Designing an antibody Fv against a plasmid stabilization protein

The target is a plasmid stabilization protein from the Bacteroidota/Chlorobiota group.

Target sequence: MTYEISFSKKAKKELFALPTQTIERIVSAIGDLAENPRPRGCKKLEASETYRIAVGDYRIIYDIADKIRIVTIIKIGHRKEVYRS

Starting heavy and light chains, each numbered sequentially: VH: QVQLVESGGGVVRPGRSLRLSCAASGFTFSSYSMNWVRQAPGKGLEWVAYIGTGGSSTYYRDSVKGRFTISRDDSKNTLYLQMNSLRTEDTAVYYCARTYVSLQIPSSNYVMLDVWGLGTTVTVSS VL: DIVMTQSPLSLSVTPGEPASISCRSSQSSLDEEFGITVDWYLQKPGHSPQLLIYLDDMRYSGVPDRFSGSGSGTEYTLKISRVEAEDVGVYYCMQGFEFPVTFGQGTKLEIK

Structure prediction before any mutation:
Amino acid sequence: MTYEISFSKKAKKELFALPTQTIERIVSAIGDLAENPRPRGCKKLEASETYRIAVGDYRIIYDIADKIRIVTIIKIGHRKEVYRS
Amino acid sequence: QVQLVESGGGVVRPGRSLRLSCAASGFTFSSYSMNWVRQAPGKGLEWVAYIGTGGSSTYYRDSVKGRFTISRDDSKNTLYLQMNSLRTEDTAVYYCARTYVSLQIPSSNYVMLDVWGLGTTVTVSS
Amino acid sequence: DIVMTQSPLSLSVTPGEPASISCRSSQSSLDEEFGITVDWYLQKPGHSPQLLIYLDDMRYSGVPDRFSGSGSGTEYTLKISRVEAEDVGVYYCMQGFEFPVTFGQGTKLEIK
Repeated sequence: MTYEISFSKKAKKELFALPTQTIERIVSAIGDLAENPRPRGCKKLEASETYRIAVGDYRIIYDIADKIRIVTIIKIGHRKEVYRS
Repeated sequence: QVQLVESGGGVVRPGRSLRLSCAASGFTFSSYSMNWVRQAPGKGLEWVAYIGTGGSSTYYRDSVKGRFTISRDDSKNTLYLQMNSLRTEDTAVYYCARTYVSLQIPSSNYVMLDVWGLGTTVTVSS
Repeated sequence: DIVMTQSPLSLSVTPGEPASISCRSSQSSLDEEFGITVDWYLQKPGHSPQLLIYLDDMRYSGVPDRFSGSGSGTEYTLKISRVEAEDVGVYYCMQGFEFPVTFGQGTKLEIK
């Protein structure tokens, strides 16, 4: 079951602000969400359909809309900073 | 030093073929999606073709589909454009251009052309 | 295909004065957060194009801070706060959001 991946403009800017090797690792992990949006080690945030995965010290925050099969990348950042509003 | 250098341009009659090459250096070529962009004399920029990493996907502007083929040889750090059935409208300077870190995830693309070659001139005339 | 329309197509500016170049996309987005973004390129006379601004408003490495970009809806703007002689050339907006990738017509910037 394949999901479509969508990025907000904010998430794209956060991604491209990172070092190149980090971008490549994160893009690979996000690509895997298309095949499995709830991979081993993902964590659900609060009661919403908002999840996070980890790539080294970085966190990718995303929403899953199962009915329309879309994963939306909301926020990308360092684990010390990504949870700040 | 990150560099792209095109070659293979020339003067040919309509209906003939040319093969353009773009030699890449100073970066890991296989990690980047690549493009051809052209510019007719005195005109603006016109995107021609795209090829993903590993040759995984290709896209073309409508006016060249079926006549042009983009390809890559990662072992030689080289991008190619095979141009068949050339027309006078194909007369242009042809640039190769690198997509900065390919954001090629299913249904989510982004093309940003951060490194450009010097260009090679193709003239198609009777 | 997404058509990118620039205005003006030609601009003559006194050194030290500001300049503004507009680009409009043919498709509107009901959700600006997920809509089209544009990149801006400069082609100096006799040179290949170079990237200035990406994702509407992010300056590429080495680009002076007198260059800035913005976008809202289908309208995108490149601003130069104080034009210098080295800024002469043709400016292009581009969308790389969907294939085919498309450029605006170009805006030629000259010094008066």

All structures and outcomes here come from computational prediction, not measurement.

What does the framework edit light Y54W do? It gives a far poorer predicted binder. Light Tyr54 only grazes target Phe16, and the tryptophan variant cannot be placed reliably on the target. The larger ring may not fit, and the starting design remains the current lead.

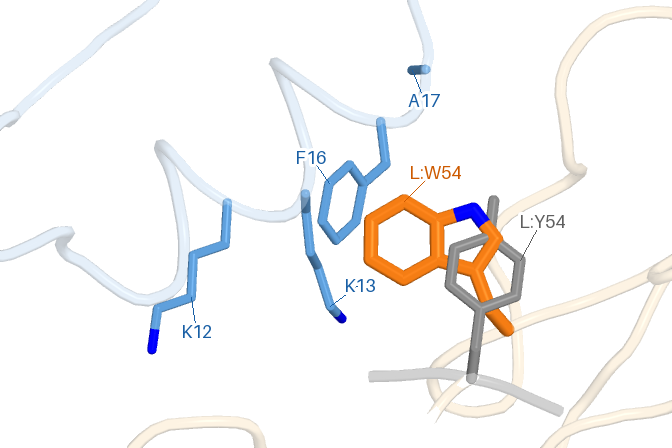
Light Y54W near target Lys13 and Phe16, with the old side chain gray, the new one orange and target residues blue. Throughout, dashed lines are the polar contacts of just the one model drawn; the discussion ignores those that don't recur across predictions.

How do heavy S107T, heavy S108R and light F97R fare together? The predicted binder is much poorer. Heavy Ser107 and Ser108 originally rest against target Glu4 and Phe7, while light Phe97 brushes target Lys12. The variant's position is uncertain, but two added positive charges may sit badly near that lysine.

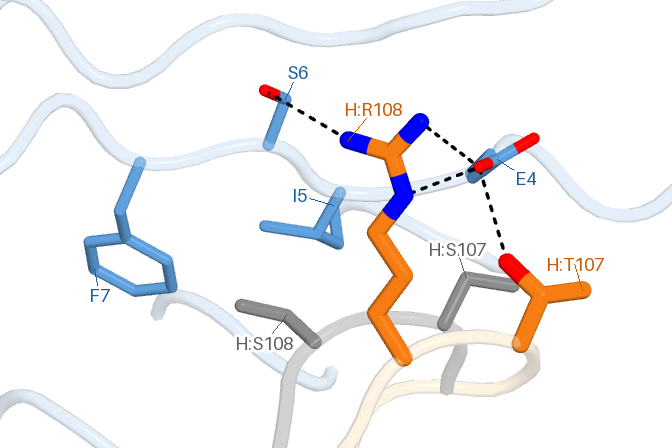
Heavy S107T and S108R beside target Glu4 through Phe7.

What about heavy Y100H alone? This too is a far poorer predicted binder. In CDR-H3, heavy Tyr100 lies against target Phe16 and hydrogen-bonds to target Thr20. The shorter histidine might miss that bond, though there is no dependable model of the complex to check.

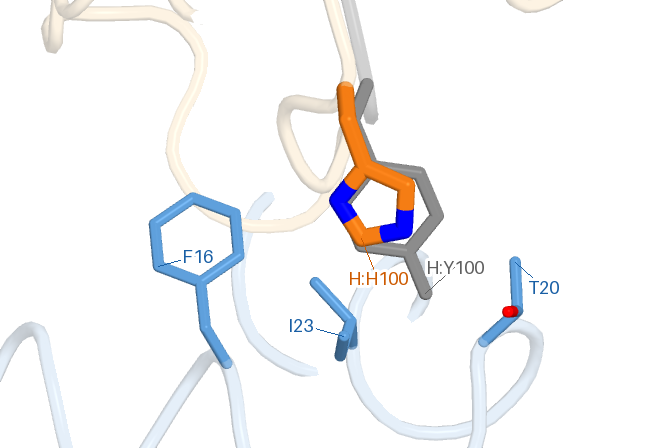
Heavy Y100H, overlaid on the earlier design's pose, with target Phe16, Thr20 and Ile23.

Does heavy S108Y make a difference? It yields a comparable predicted binder and is not kept. Tyrosine meets target Phe7 as serine does, and heavy Val101 and Met112 gain contact with target Phe16. There seems to be room for a ring here, but little reward.

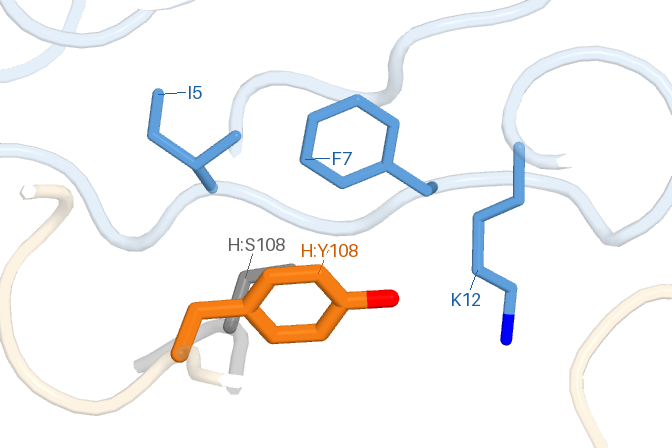
Heavy S108Y with target Ile5, Phe7 and Lys12.

What follows from heavy Y32H, S102Q and S108E? The variant is about as good a predicted binder, so the current lead stands. Heavy Glu108 adds a hydrogen bond to the backbone of target Phe7 and a salt bridge to target Lys12, while the other edited positions lose faint contacts. Heavy Tyr100 leaves target Phe16 and heavy Val101 shifts there from target Ile23, so gains and losses may cancel.

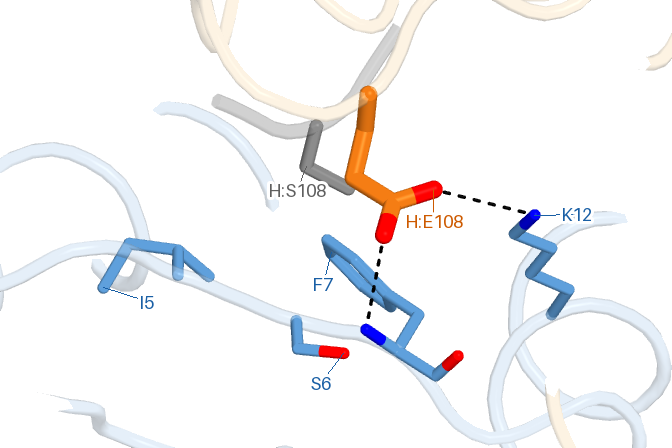
Heavy S108E with target Ser6, Phe7 and Lys12.

What if heavy Y100H comes with heavy Q104E and I105L? The combination is a better predicted binder and becomes the current lead. Heavy His100 keeps target Phe16 but lacks the bond to Thr20, and heavy position 104 has no stable contact before or after. Heavy Leu105 holds target Ile5, Phe7 and Val27 while giving up Ile30 and Gly31. These contacts do not explain the gain, but an edit that is costly alone can evidently be tolerated in company.

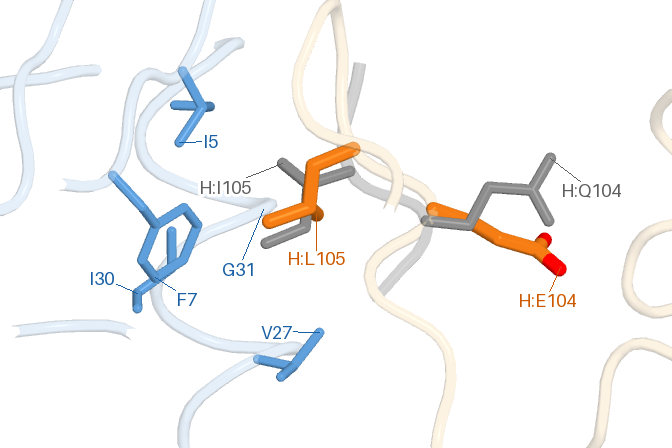
Heavy I105L and Q104E with target Ile5, Phe7, Val27 and Ile30.

Where do heavy L105I, heavy S107R and light F34Y take this design? They make it a poorer predicted binder. Heavy Arg107 gains a salt bridge to target Glu4, but heavy Ile105 loses target Val27 and light Tyr34 loses target Thr72. The lost packing may outweigh the new charge pair.

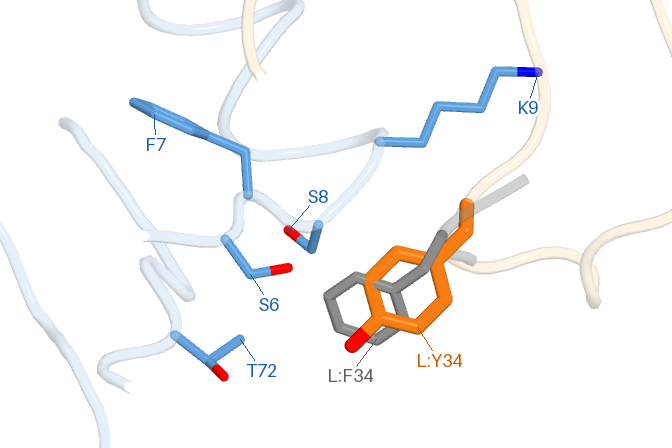
Light F34Y with target Phe7, Ser8 and Thr72.

And heavy S107G and S108D with light F99W? The result is a similar predicted binder, and the edits are dropped. Heavy Asp108 bonds to the backbone of target Phe7 and pairs with target Lys12, much as glutamate does. Heavy Gly107, lacking a side chain, only skims target Glu4, perhaps offsetting this. Light position 99 makes no lasting contact either way.

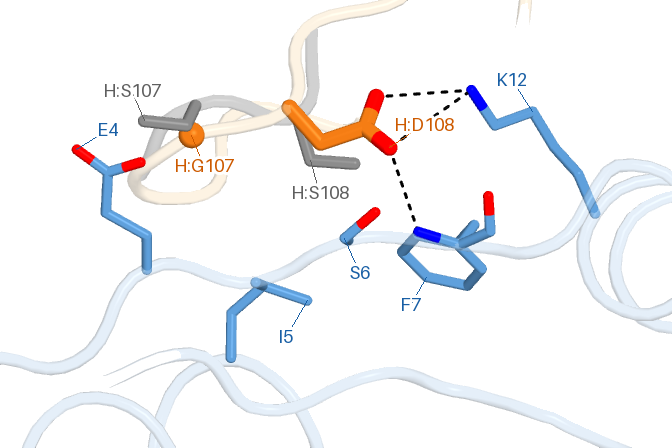
Heavy S108D and S107G with target Glu4, Phe7 and Lys12.

What does light F97E bring? It produces a better predicted binder, which is carried forward as the current lead. In CDR-L3, a ring that hardly reaches target Lys12 gives way to a carboxylate that forms a salt bridge with it. That charge match probably drives the gain, though heavy Val101 also picks up target Thr20, and heavy Leu105 target Ile30.

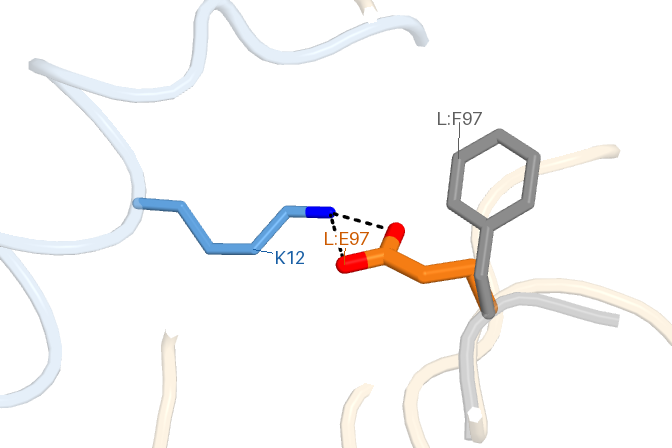
Light F97E beside target Lys12.

How does CDR-L1 respond to light F34L? A poorer predicted binder results. Light Phe34 spans target Phe7, Ser8 and Thr72, whereas leucine reaches only Ser8. Being hydrophobic seems insufficient here without the breadth of the ring.

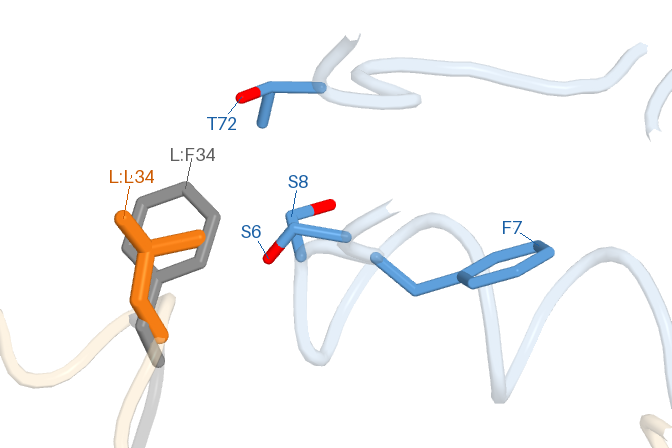
Light F34L with target Phe7, Ser8 and Thr72.

What comes of heavy S33A, heavy S102Q and light F99W? Together they give a poorer predicted binder. None of the new side chains holds the target steadily, and of the old ones only heavy Ser102 grazes it, at Val27. The cost may be indirect, since heavy Ser107 loses a hydrogen bond to target Glu4 and heavy Ser108 loses target Ile5.

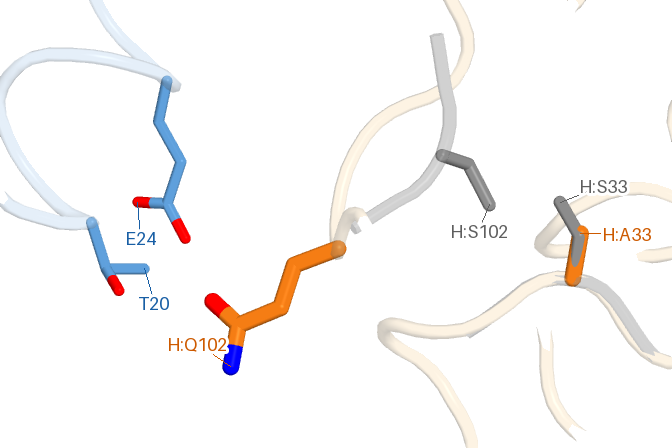
Heavy S102Q and S33A with target Thr20 and Glu24, the old binder overlaid on the new pose.

What happens with heavy S102L, heavy L103W and light T37E? This trial gives a much poorer predicted binder. Heavy Leu103 nestles among target Phe7, Phe16 and Val27, but tryptophan keeps only Val27, suggesting it is too bulky. Heavy position 102 stays marginal. Light Glu37 adds salt bridges to target Lys12 and Lys13, yet these do not rescue the combination.

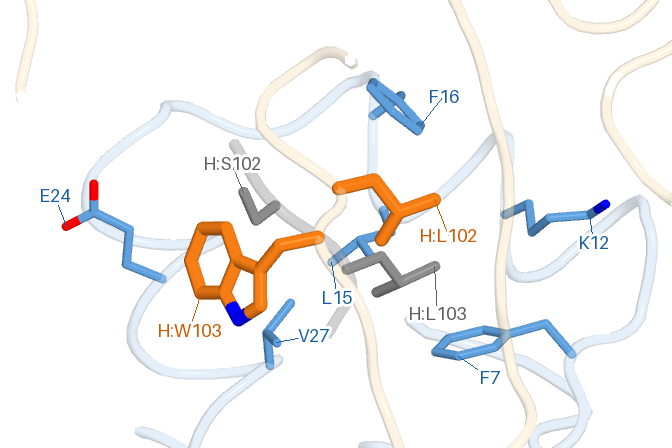
Heavy L103W and S102L with target Phe7, Phe16 and Val27.

How does heavy S107L compare with the current lead? It is a poorer predicted binder. Leucine still touches target Glu4 but has no hydroxyl to supply serine's hydrogen bond, and heavy Leu105 slips off target Val27. A small polar residue seems better suited here.

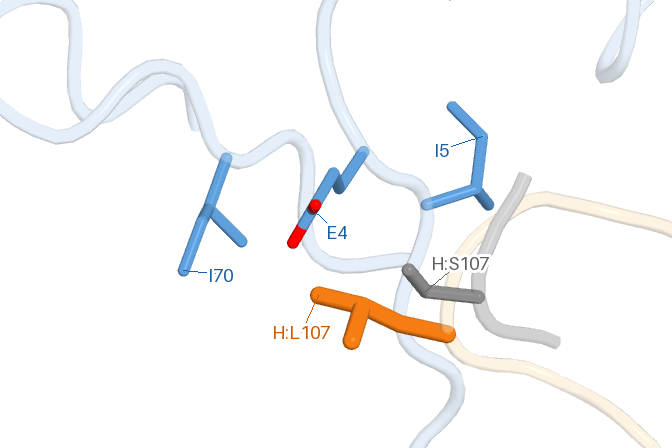
Heavy S107L with target Glu4, Ile5 and Ile70.

What is the effect of heavy Y110L? The predicted binder is roughly equal, and tyrosine stays. Either side chain lies against target Phe16, so the ring appears dispensable. Heavy Met112 joins in on that phenylalanine, while light Glu32 loses its backbone hydrogen bond to target Lys9.

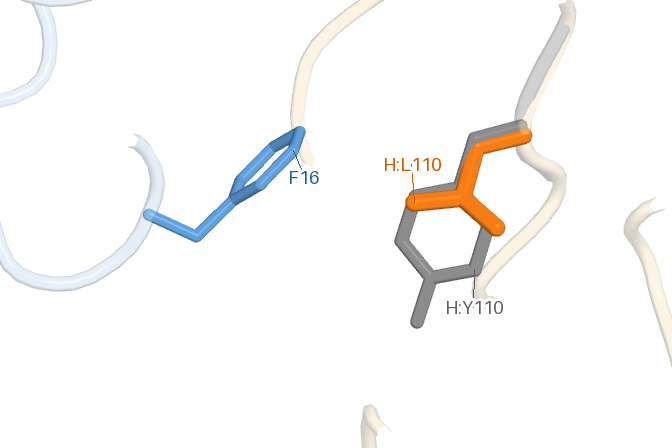
Heavy Y110L beside target Phe16.

What about heavy L103A and S108L with light E32D? They make a far poorer predicted binder. Heavy Ala103 loses leucine's hydrophobic contacts, and heavy Leu108 now meets target Phe7, Leu15 and Phe16. Heavy His100 and Val101 lose their packing on the target, so the loop may be rearranging around the vacancy. Light Asp32 also loses the backbone bond to target Lys9.

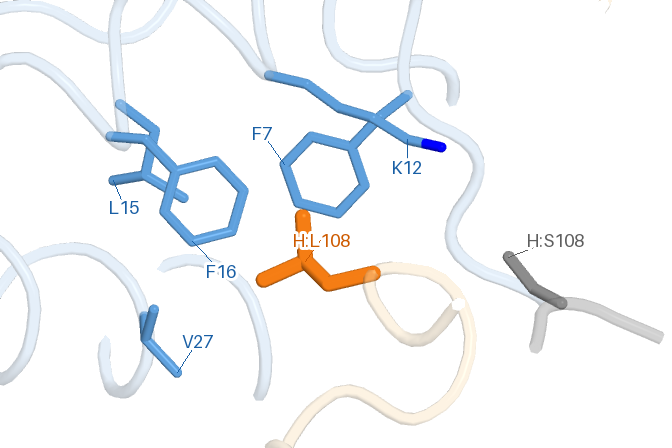
Heavy S108L with target Phe7, Leu15 and Phe16, the old binder overlaid on the new pose.

How do light E33L, I36W and D56Y turn out? The variant is a much poorer predicted binder. In the current lead, light Glu33 and Ile36 make backbone hydrogen bonds with target Lys9, which light Asp56 just brushes. No trustworthy arrangement emerges after the edits. Added bulk and the loss of two acids near a lysine are plausible causes.

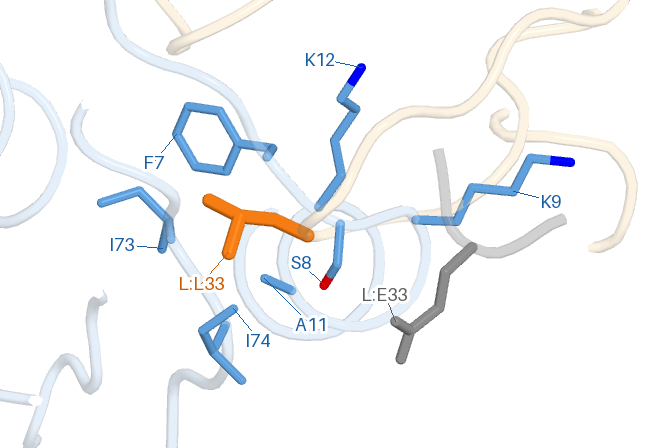
Light E33L, overlaid on the earlier design's pose, with target Ser8, Lys9 and Lys12.

What does heavy S108R do by itself? It leaves a poorer predicted binder. Serine sits against target Ile5 and Phe7, while arginine scarcely reaches Ile5. Heavy Pro106 loses its backbone bond to that isoleucine, and heavy His100 and Leu105 lose packing. Since tyrosine and acidic residues are tolerated here in earlier designs, positive charge near target Lys12 is a likelier cause than size alone.

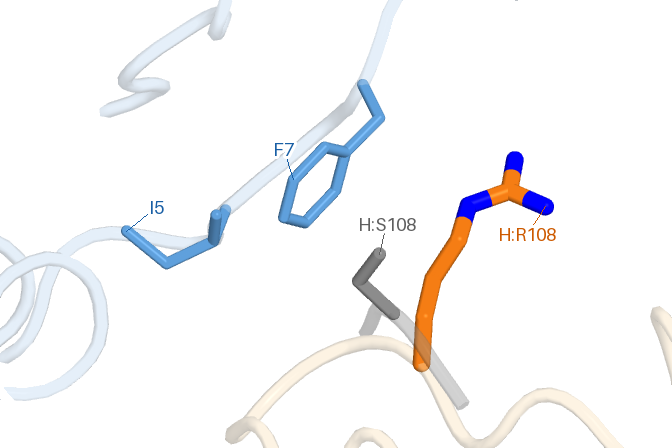
Heavy S108R with target Ile5 and Phe7.

And light D57Q, in CDR-L2? The outcome is a poorer predicted binder. Neutral glutamine touches target Lys13 but cannot replace aspartate's salt bridge, so the charge appears to matter. Heavy His100 also loses target Phe16, and light Glu32 its bond to target Lys9.

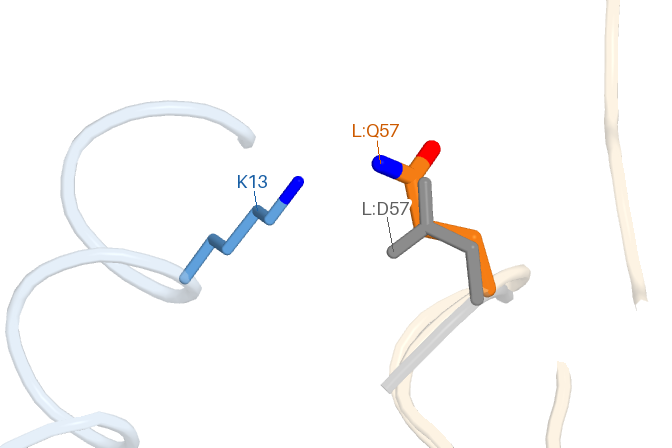
Light D57Q beside target Lys13.

The best design overall carries heavy Y100H, Q104E and I105L with light F97E. It is a better predicted binder than the start, and its interface is modelled with moderate confidence.

Final sequences: VH: QVQLVESGGGVVRPGRSLRLSCAASGFTFSSYSMNWVRQAPGKGLEWVAYIGTGGSSTYYRDSVKGRFTISRDDSKNTLYLQMNSLRTEDTAVYYCARTHVSLELPSSNYVMLDVWGLGTTVTVSS VL: DIVMTQSPLSLSVTPGEPASISCRSSQSSLDEEFGITVDWYLQKPGHSPQLLIYLDDMRYSGVPDRFSGSGSGTEYTLKISRVEAEDVGVYYCMQGEEFPVTFGQGTKLEIK

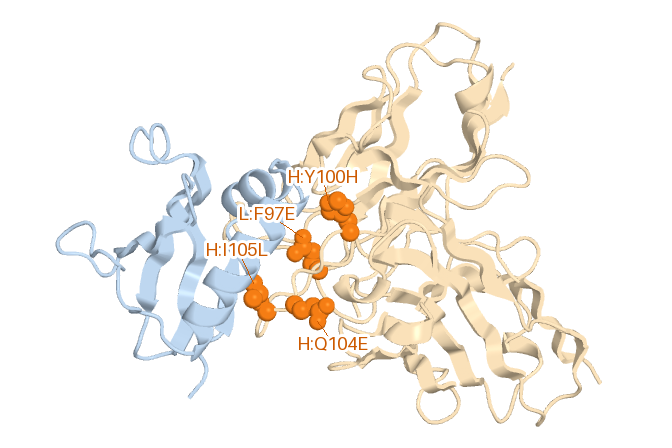
The final complex, with the target pale blue, the binder pale orange and side chains that differ from the start as orange spheres.

So what does this target want? The predictions favor hydrophobic CDR-H3 side chains of moderate size against target Ile5, Phe7, Phe16 and Val27. Heavy Leu103 and Leu105 fill that role, with heavy His100 and either tyrosine or leucine at heavy 110 also covering target Phe16. They favor the small hydroxyl of heavy Ser107 beside target Glu4, and the ring of light Phe34 across target Phe7, Ser8 and Thr72. The light chain serves the target's lysines, with CDR-L1 backbone bonds for Lys9, light Glu97 for Lys12 and light Asp57 for Lys13.

The predictions disfavor arginine at heavy 108, tryptophan at light 54, leucine at heavy 107 or light 34, glutamine at light 57, and heavy Y100H on its own. Judging only from combined edits, they also discourage greatly enlarging or shrinking heavy Leu103, crowding target Lys9, and adding salt bridges at the expense of hydrophobic packing.